A minibinder against a bacterial type II secretion protein E domain

The target is a bacterial protein containing a type II secretion system protein E domain.

Target sequence: MPKRERARCQRQFGSDFHSFPEALKRVLRQDPDIIMVGEMRDLETIAAALTLAETGHLVFATLHTPNAIQTIDRIVDVFPPYQQQQIRTQLSLSLRAIVAQRLVPCSHGGRIAQREVLINTPAVANIIRDNRAPELTSVLQTGRDTGMCTFGKHAKELYKEGQIDKETYDWVKEG

Starting binder: MEEFIKKIVKELMKILDEVDEESESDEIALIILVNLKNKEEIEKRSKKFSSESEDIRKFFLSASSSSSQ

The 69-residue binder slots its strand between two target strands, hydrogen-bonding to the backbone of Val59 to Leu63 on one side and Arg96 to Gln101 on the other. Its first helix lies across the target's Phe60, Val99 and Arg115, while its second and third reach the target's Asp33 and Met36.

All structures are predictions, and every binding outcome is computed from them, not measured. Each variant is compared with its parent, the best design so far. Edited residues belong to the binder, and the partners they contact belong to the target.

1. L16A, I28V and F60N alter Leu16, which grazes Gln101 and Arg115; Ile28, which rests against Thr62 and Gln101; and the binder's Phe60, which grazes Thr62. Modelled with the target, the variant is seemingly a far weaker binder. No reliable placement emerges. Shrinking three hydrophobic side chains together may undermine the fold or the interface.

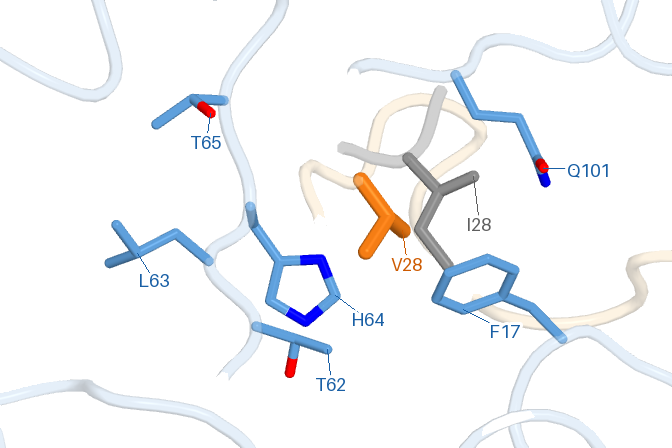
I28V near the target's Thr62 and Gln101, with the old side chain gray, the new one orange and target residues blue. Throughout, dashed lines are the polar contacts of just the one model drawn; only those that persist from model to model count as bonds in the text.

2. D20V, I28T and L33G replace Asp20, which hydrogen-bonds to Gln101, touches Leu103 and forms a salt bridge with Arg115; Ile28; and Leu33, which nestles among Ala49, Leu50, Val59 and Leu95. Together they are predicted to roughly preserve affinity, and the parent stays. Val20 keeps only Leu103, while Thr28 and Gly33 keep only backbone bonds. The contacts do not explain why these losses cost so little.

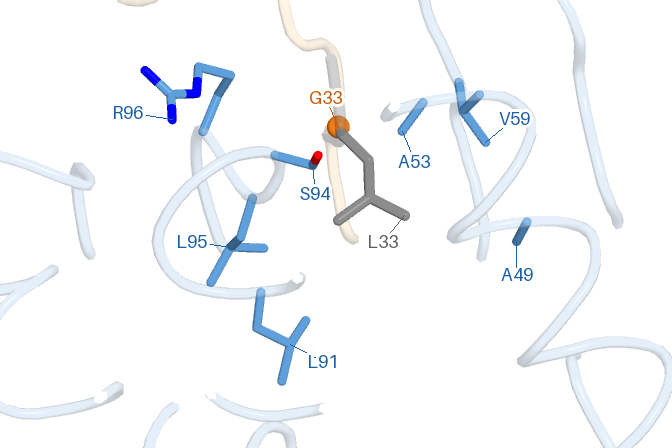
L33G beside the target's Ala49, Val59 and Leu95.

3. D20V, L30V and S62E change Asp20 again; Leu30, whose backbone pairs with Val99; and Ser62, which has no lasting contact. Set against the parent, the variant's predicted binding is far superior, and all three edits are carried forward. Val20 touches Leu103 and Arg111, Val30 keeps the pairing, and Glu62 stays free. The binder shifts, bringing its Leu12 against Val99 and its Ile31 against Ile98. Valine suits strands and may seat this one better, although this variant cannot apportion credit.

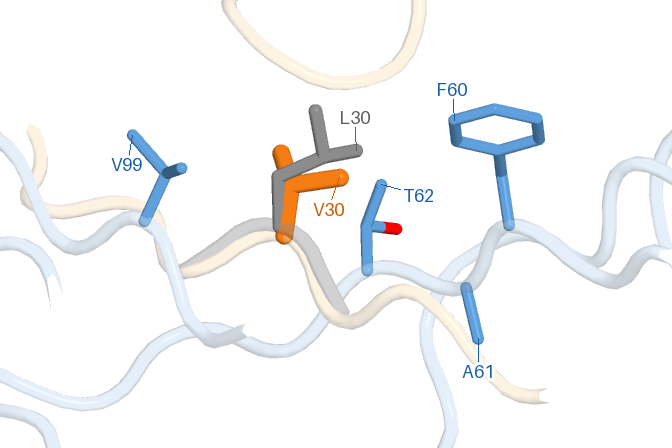
L30V among the target's Phe60, Ala61, Thr62 and Val99.

4. L16F, E24Y and I28F put aromatic rings in place of Leu16, now against Gln101; Glu24, with no stable partner; and Ile28, against Thr62 and Gln101. The set counts as a loss for predicted binding. Both phenylalanines touch Gln101, but Phe28 loses Thr62 and Tyr24 only brushes Arg111. The added bulk apparently finds little new surface to cover.

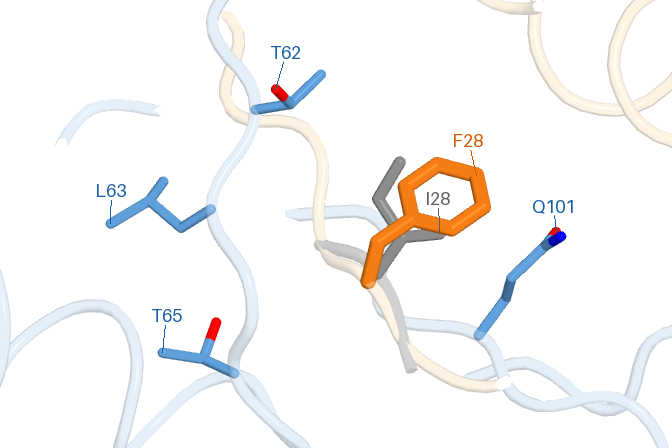
I28F near the target's Thr62, Leu63 and Gln101.

5. I31Q, N35S and E62W replace Ile31, which lies against Met40, Ala61, Leu63 and Ile98; Asn35, which touches Glu54 and pairs with Ala53's backbone; and the unengaged Glu62. The modelled variant appears to bind far more weakly. The pose shifts, Gln31 retains Leu63 and meets Thr71, Ser35 loses the backbone bond, and Trp62 reaches Gln12, Gly14 and Ser15. Burying a polar amide among hydrophobic residues is one plausible cost.

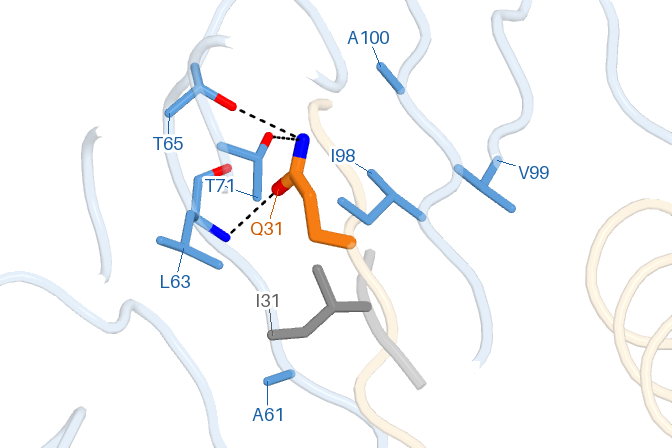
I31Q among the target's Ala61, Leu63, Thr71 and Ile98.

6. L12D, K48L and E62F alter Leu12, which leans on Val99; Lys48, salt-bridged to Asp33; and Glu62. They are predicted to reduce affinity greatly. Asp12 has no stable contact, Leu48 touches Asp33 without the charge pairing, and Phe62 meets Gln12, Phe13 and Gly38 as the binder shifts. Putting charge on a hydrophobic face while removing it opposite an aspartate probably outweighs the new contacts.

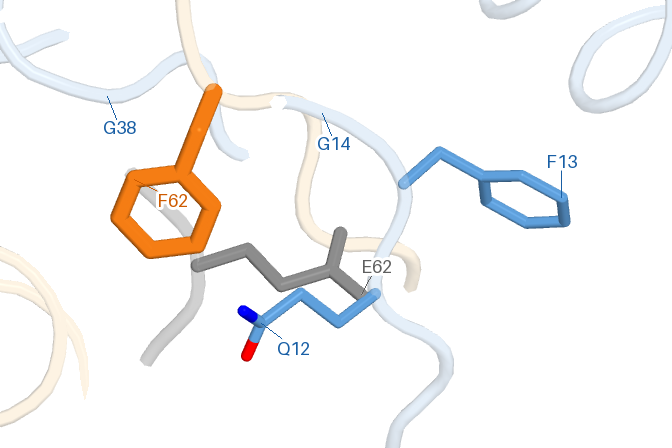
E62F near the target's Gln12, Phe13 and Gly38, with the old binder laid onto the new pose.

7. I42V, S46P and F60L change Ile42 and Ser46, which skim Gly56 and Leu58 respectively, and the binder's Phe60, now against the target's Met36 and Phe60. Predicted binding is inferior to the parent's. None of the new residues holds a contact. Losing the ring may matter, and proline may disturb the second helix.

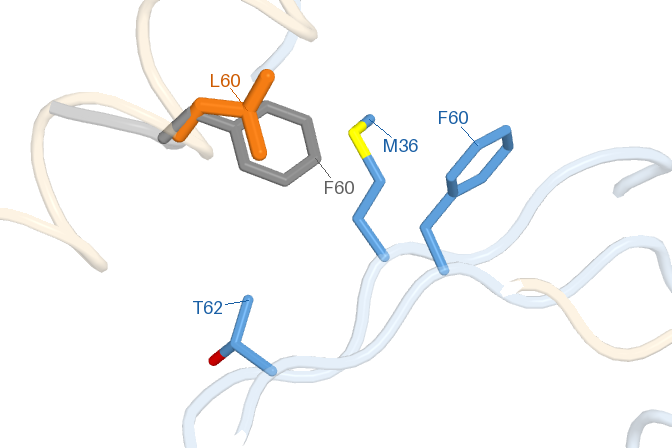
F60L near the target's Met36, Phe60 and Thr62.

8. S23L enlarges a loop serine that lightly touches Leu103. The prediction makes this a losing edit. Leu23 rests against Leu103 and its backbone bonds to Arg111, but the binder's Leu16 loses Gln101 and its Val20 no longer lies against Arg111. The new contact may come at the expense of the first helix's fit.

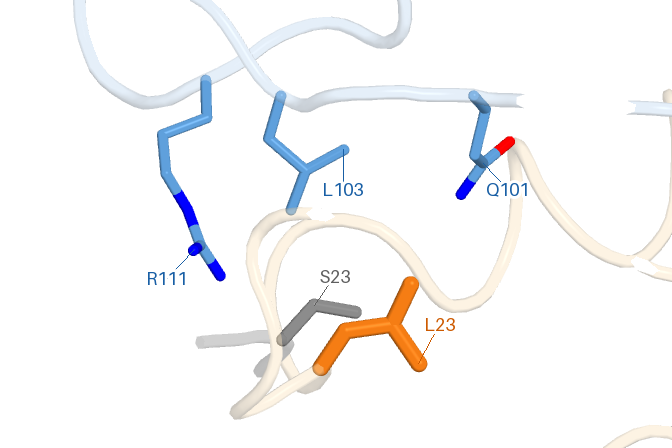
S23L beside the target's Gln101, Leu103 and Arg111.

9. E27K, L33V and K48Q replace Glu27, which touches Pro66 and bonds through its backbone to His64; Leu33, against Ala49, Val59 and Leu95; and Lys48, paired with Asp33. In the modelled complex, the variant seems a weaker binder. Lys27 loses Pro66, Val33 touches Ala53 and Ser94 instead of leucine's partners, and Gln48 makes a neutral hydrogen bond. Shallower packing and the missing salt bridge could both contribute.

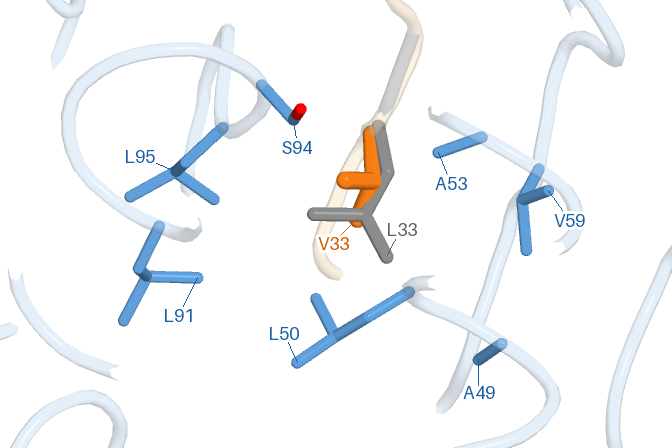
L33V among the target's Ala49, Ala53, Ser94 and Leu95.

10. F59I removes a third-helix ring that covers Met36, Val37, Gly38 and Thr62. It is predicted to lower affinity. Ile59 touches just Gln10 and Met36, which suggests that a broad, flat ring covers this patch better than a branched side chain does.

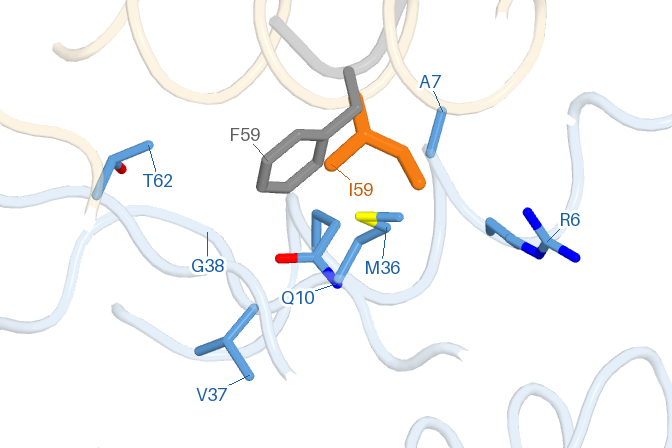
F59I near the target's Gln10, Met36, Gly38 and Thr62.

11. I8L, L12V and A29Q alter Ile8, against the target's Phe60; Leu12, against Val99; and Ala29, which touches Ala100 and pairs with Leu63's backbone. Predicted binding is about level with the parent's, and the parent stays. Leu8 adds Leu58, Val12 adds the target's Phe60, and Gln29 hydrogen-bonds to Thr65. Those bonds may merely repay the cost of stripping water from the amide.

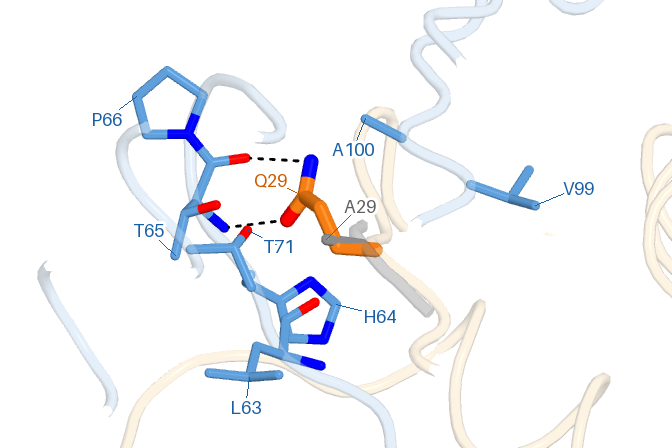
A29Q near the target's Leu63, Thr65 and Ala100.

12. A29V adds two methyl groups to the same alanine beside Ala100. This is a win for predicted binding, and the variant becomes the parent. Val29 keeps the backbone pairing and fits against Leu63, Thr65, Thr71 and Ala100. It probably fills spare room with a strand-favoring side chain that, unlike glutamine, needs no polar partner.

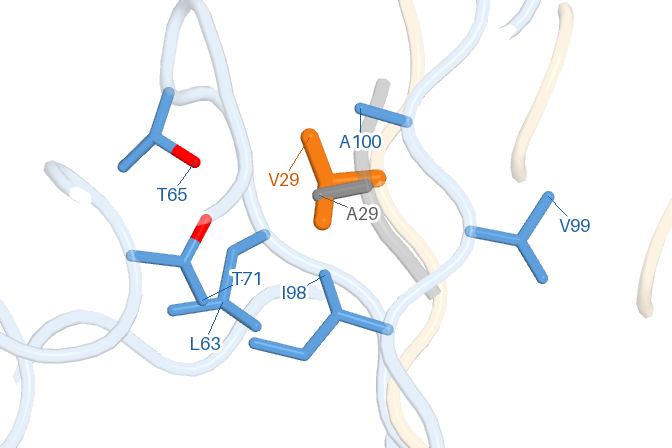
A29V among the target's Leu63, Thr65, Thr71 and Ala100.

13. L33A trims the leucine lodged against Ala49, Val59 and Leu95. The variant, as modelled, is a far weaker binder. Ala33 keeps only the backbone bond to Val59, probably leaving a hydrophobic cavity. Glycine was tolerated here in variant 2, but with other edits and an earlier parent, so the need for leucine may depend on context.

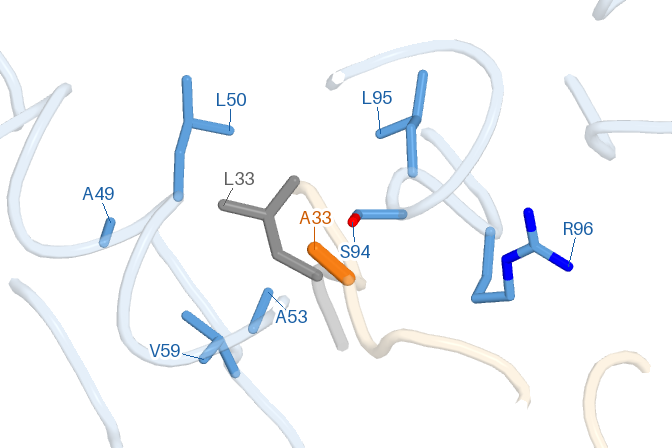
L33A beside the target's Ala49, Val59 and Leu95.

14. V30L restores the starting leucine where the valine's backbone pairs with Val99. It is predicted to reduce affinity sharply. Leu30 keeps that pairing and touches the target's Phe60, while the binder's Leu12 moves from Val99 to that same ring. The longer side chain seems to disturb how the helix settles. This isolated reversal suggests that L30V contributed substantially in variant 3.

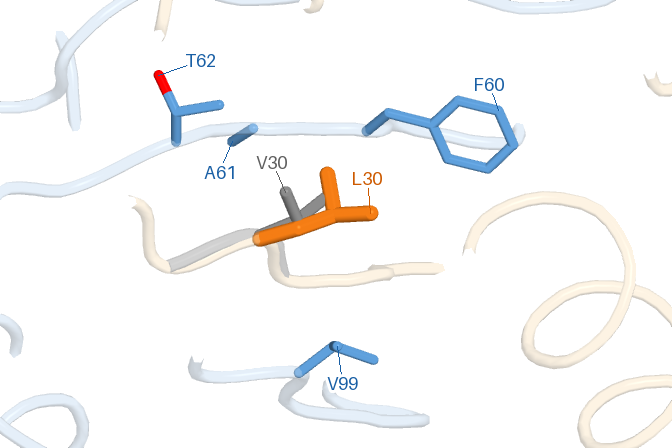
V30L among the target's Phe60, Ala61, Thr62 and Val99.

15. E24P replaces a loop glutamate with no lasting target contact. Against the parent, computed binding is inferior. Pro24 has no partner either, so the contacts offer little explanation. Proline may restrict the turn leading into the strand.

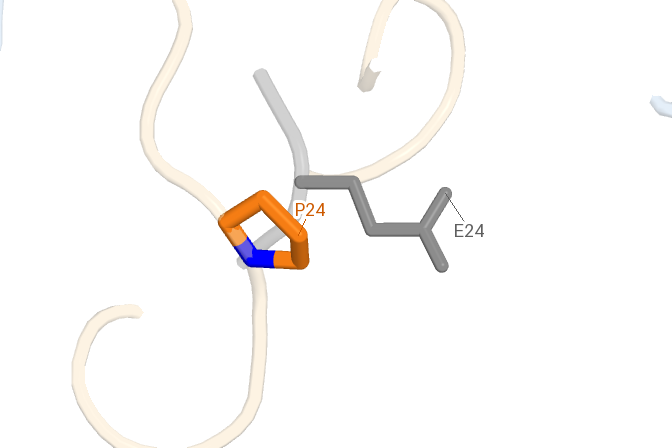
E24P, with no target residue close enough to be drawn.

16. I32M changes a strand isoleucine that touches the target's Phe60 and Arg96 and pairs with the backbone of Arg96 and Ala97. The edit loses ground in predicted binding. Met32 keeps all of these and adds Leu58, but the binder's following loop loses packing against Glu54, Gly56 and Arg96. Flexible methionine may brace the strand's end less well than branched isoleucine.

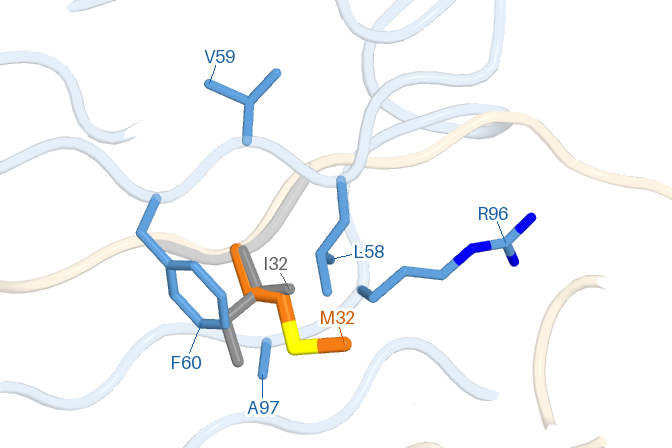
I32M near the target's Leu58, Phe60 and Arg96.

17. S66A removes the hydroxyl from a tail serine that brushes Glu39 and His64. The modelled variant seems much the same as a binder, and the parent stays. Ala66 rests against Glu39, a peripheral contact that apparently matters little.

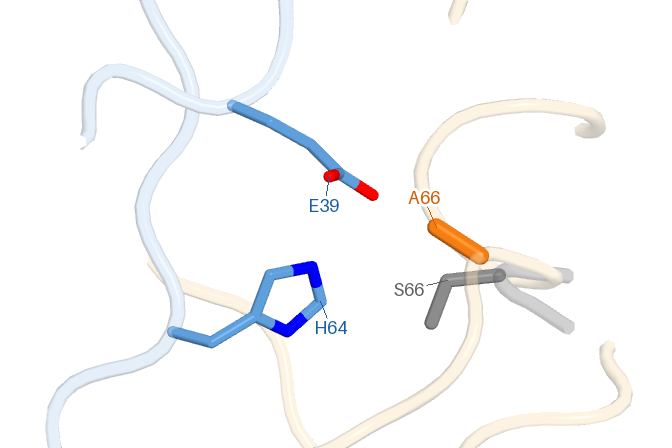
S66A beside the target's Glu39 and His64.

The best design is variant 12, which carries D20V, A29V, L30V and S62E. It has a confidently modelled interface and is predicted to bind far better than the starting design.

Final binder: MEEFIKKIVKELMKILDEVVEESESDEIVVIILVNLKNKEEIEKRSKKFSSESEDIRKFFLEASSSSSQ

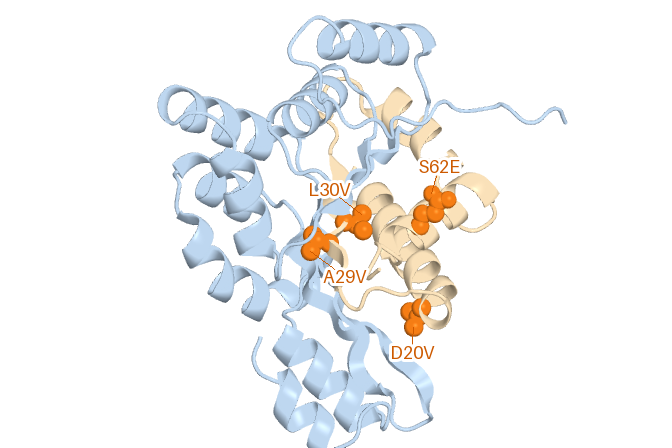
The final complex, with the target pale blue, the binder pale orange and the side chains that differ from the start as orange spheres.

The predictions favor a binder strand, residues 28 to 33, that pairs with a target strand on each side and carries well-fitted hydrophobic side chains. The clearest preferences are valine over alanine at 29, valine over leucine at 30, isoleucine over methionine at 32 and, in the final setting, leucine over alanine at 33. Around the strand, they favor the binder's Phe59 ring over the target's Met36 to Gly38. Combined edits suggest, less firmly, keeping binder positions 12 and 31 hydrophobic, an aromatic ring at 60, and a positive charge at 48 facing the target's Asp33.

The predictions discourage leucine at 23 and proline at 24 in the binder's loop, and possibly aromatic bulk at 62. Extra contacts alone are a poor guide, since several longer side chains gain a partner while their neighbors lose theirs.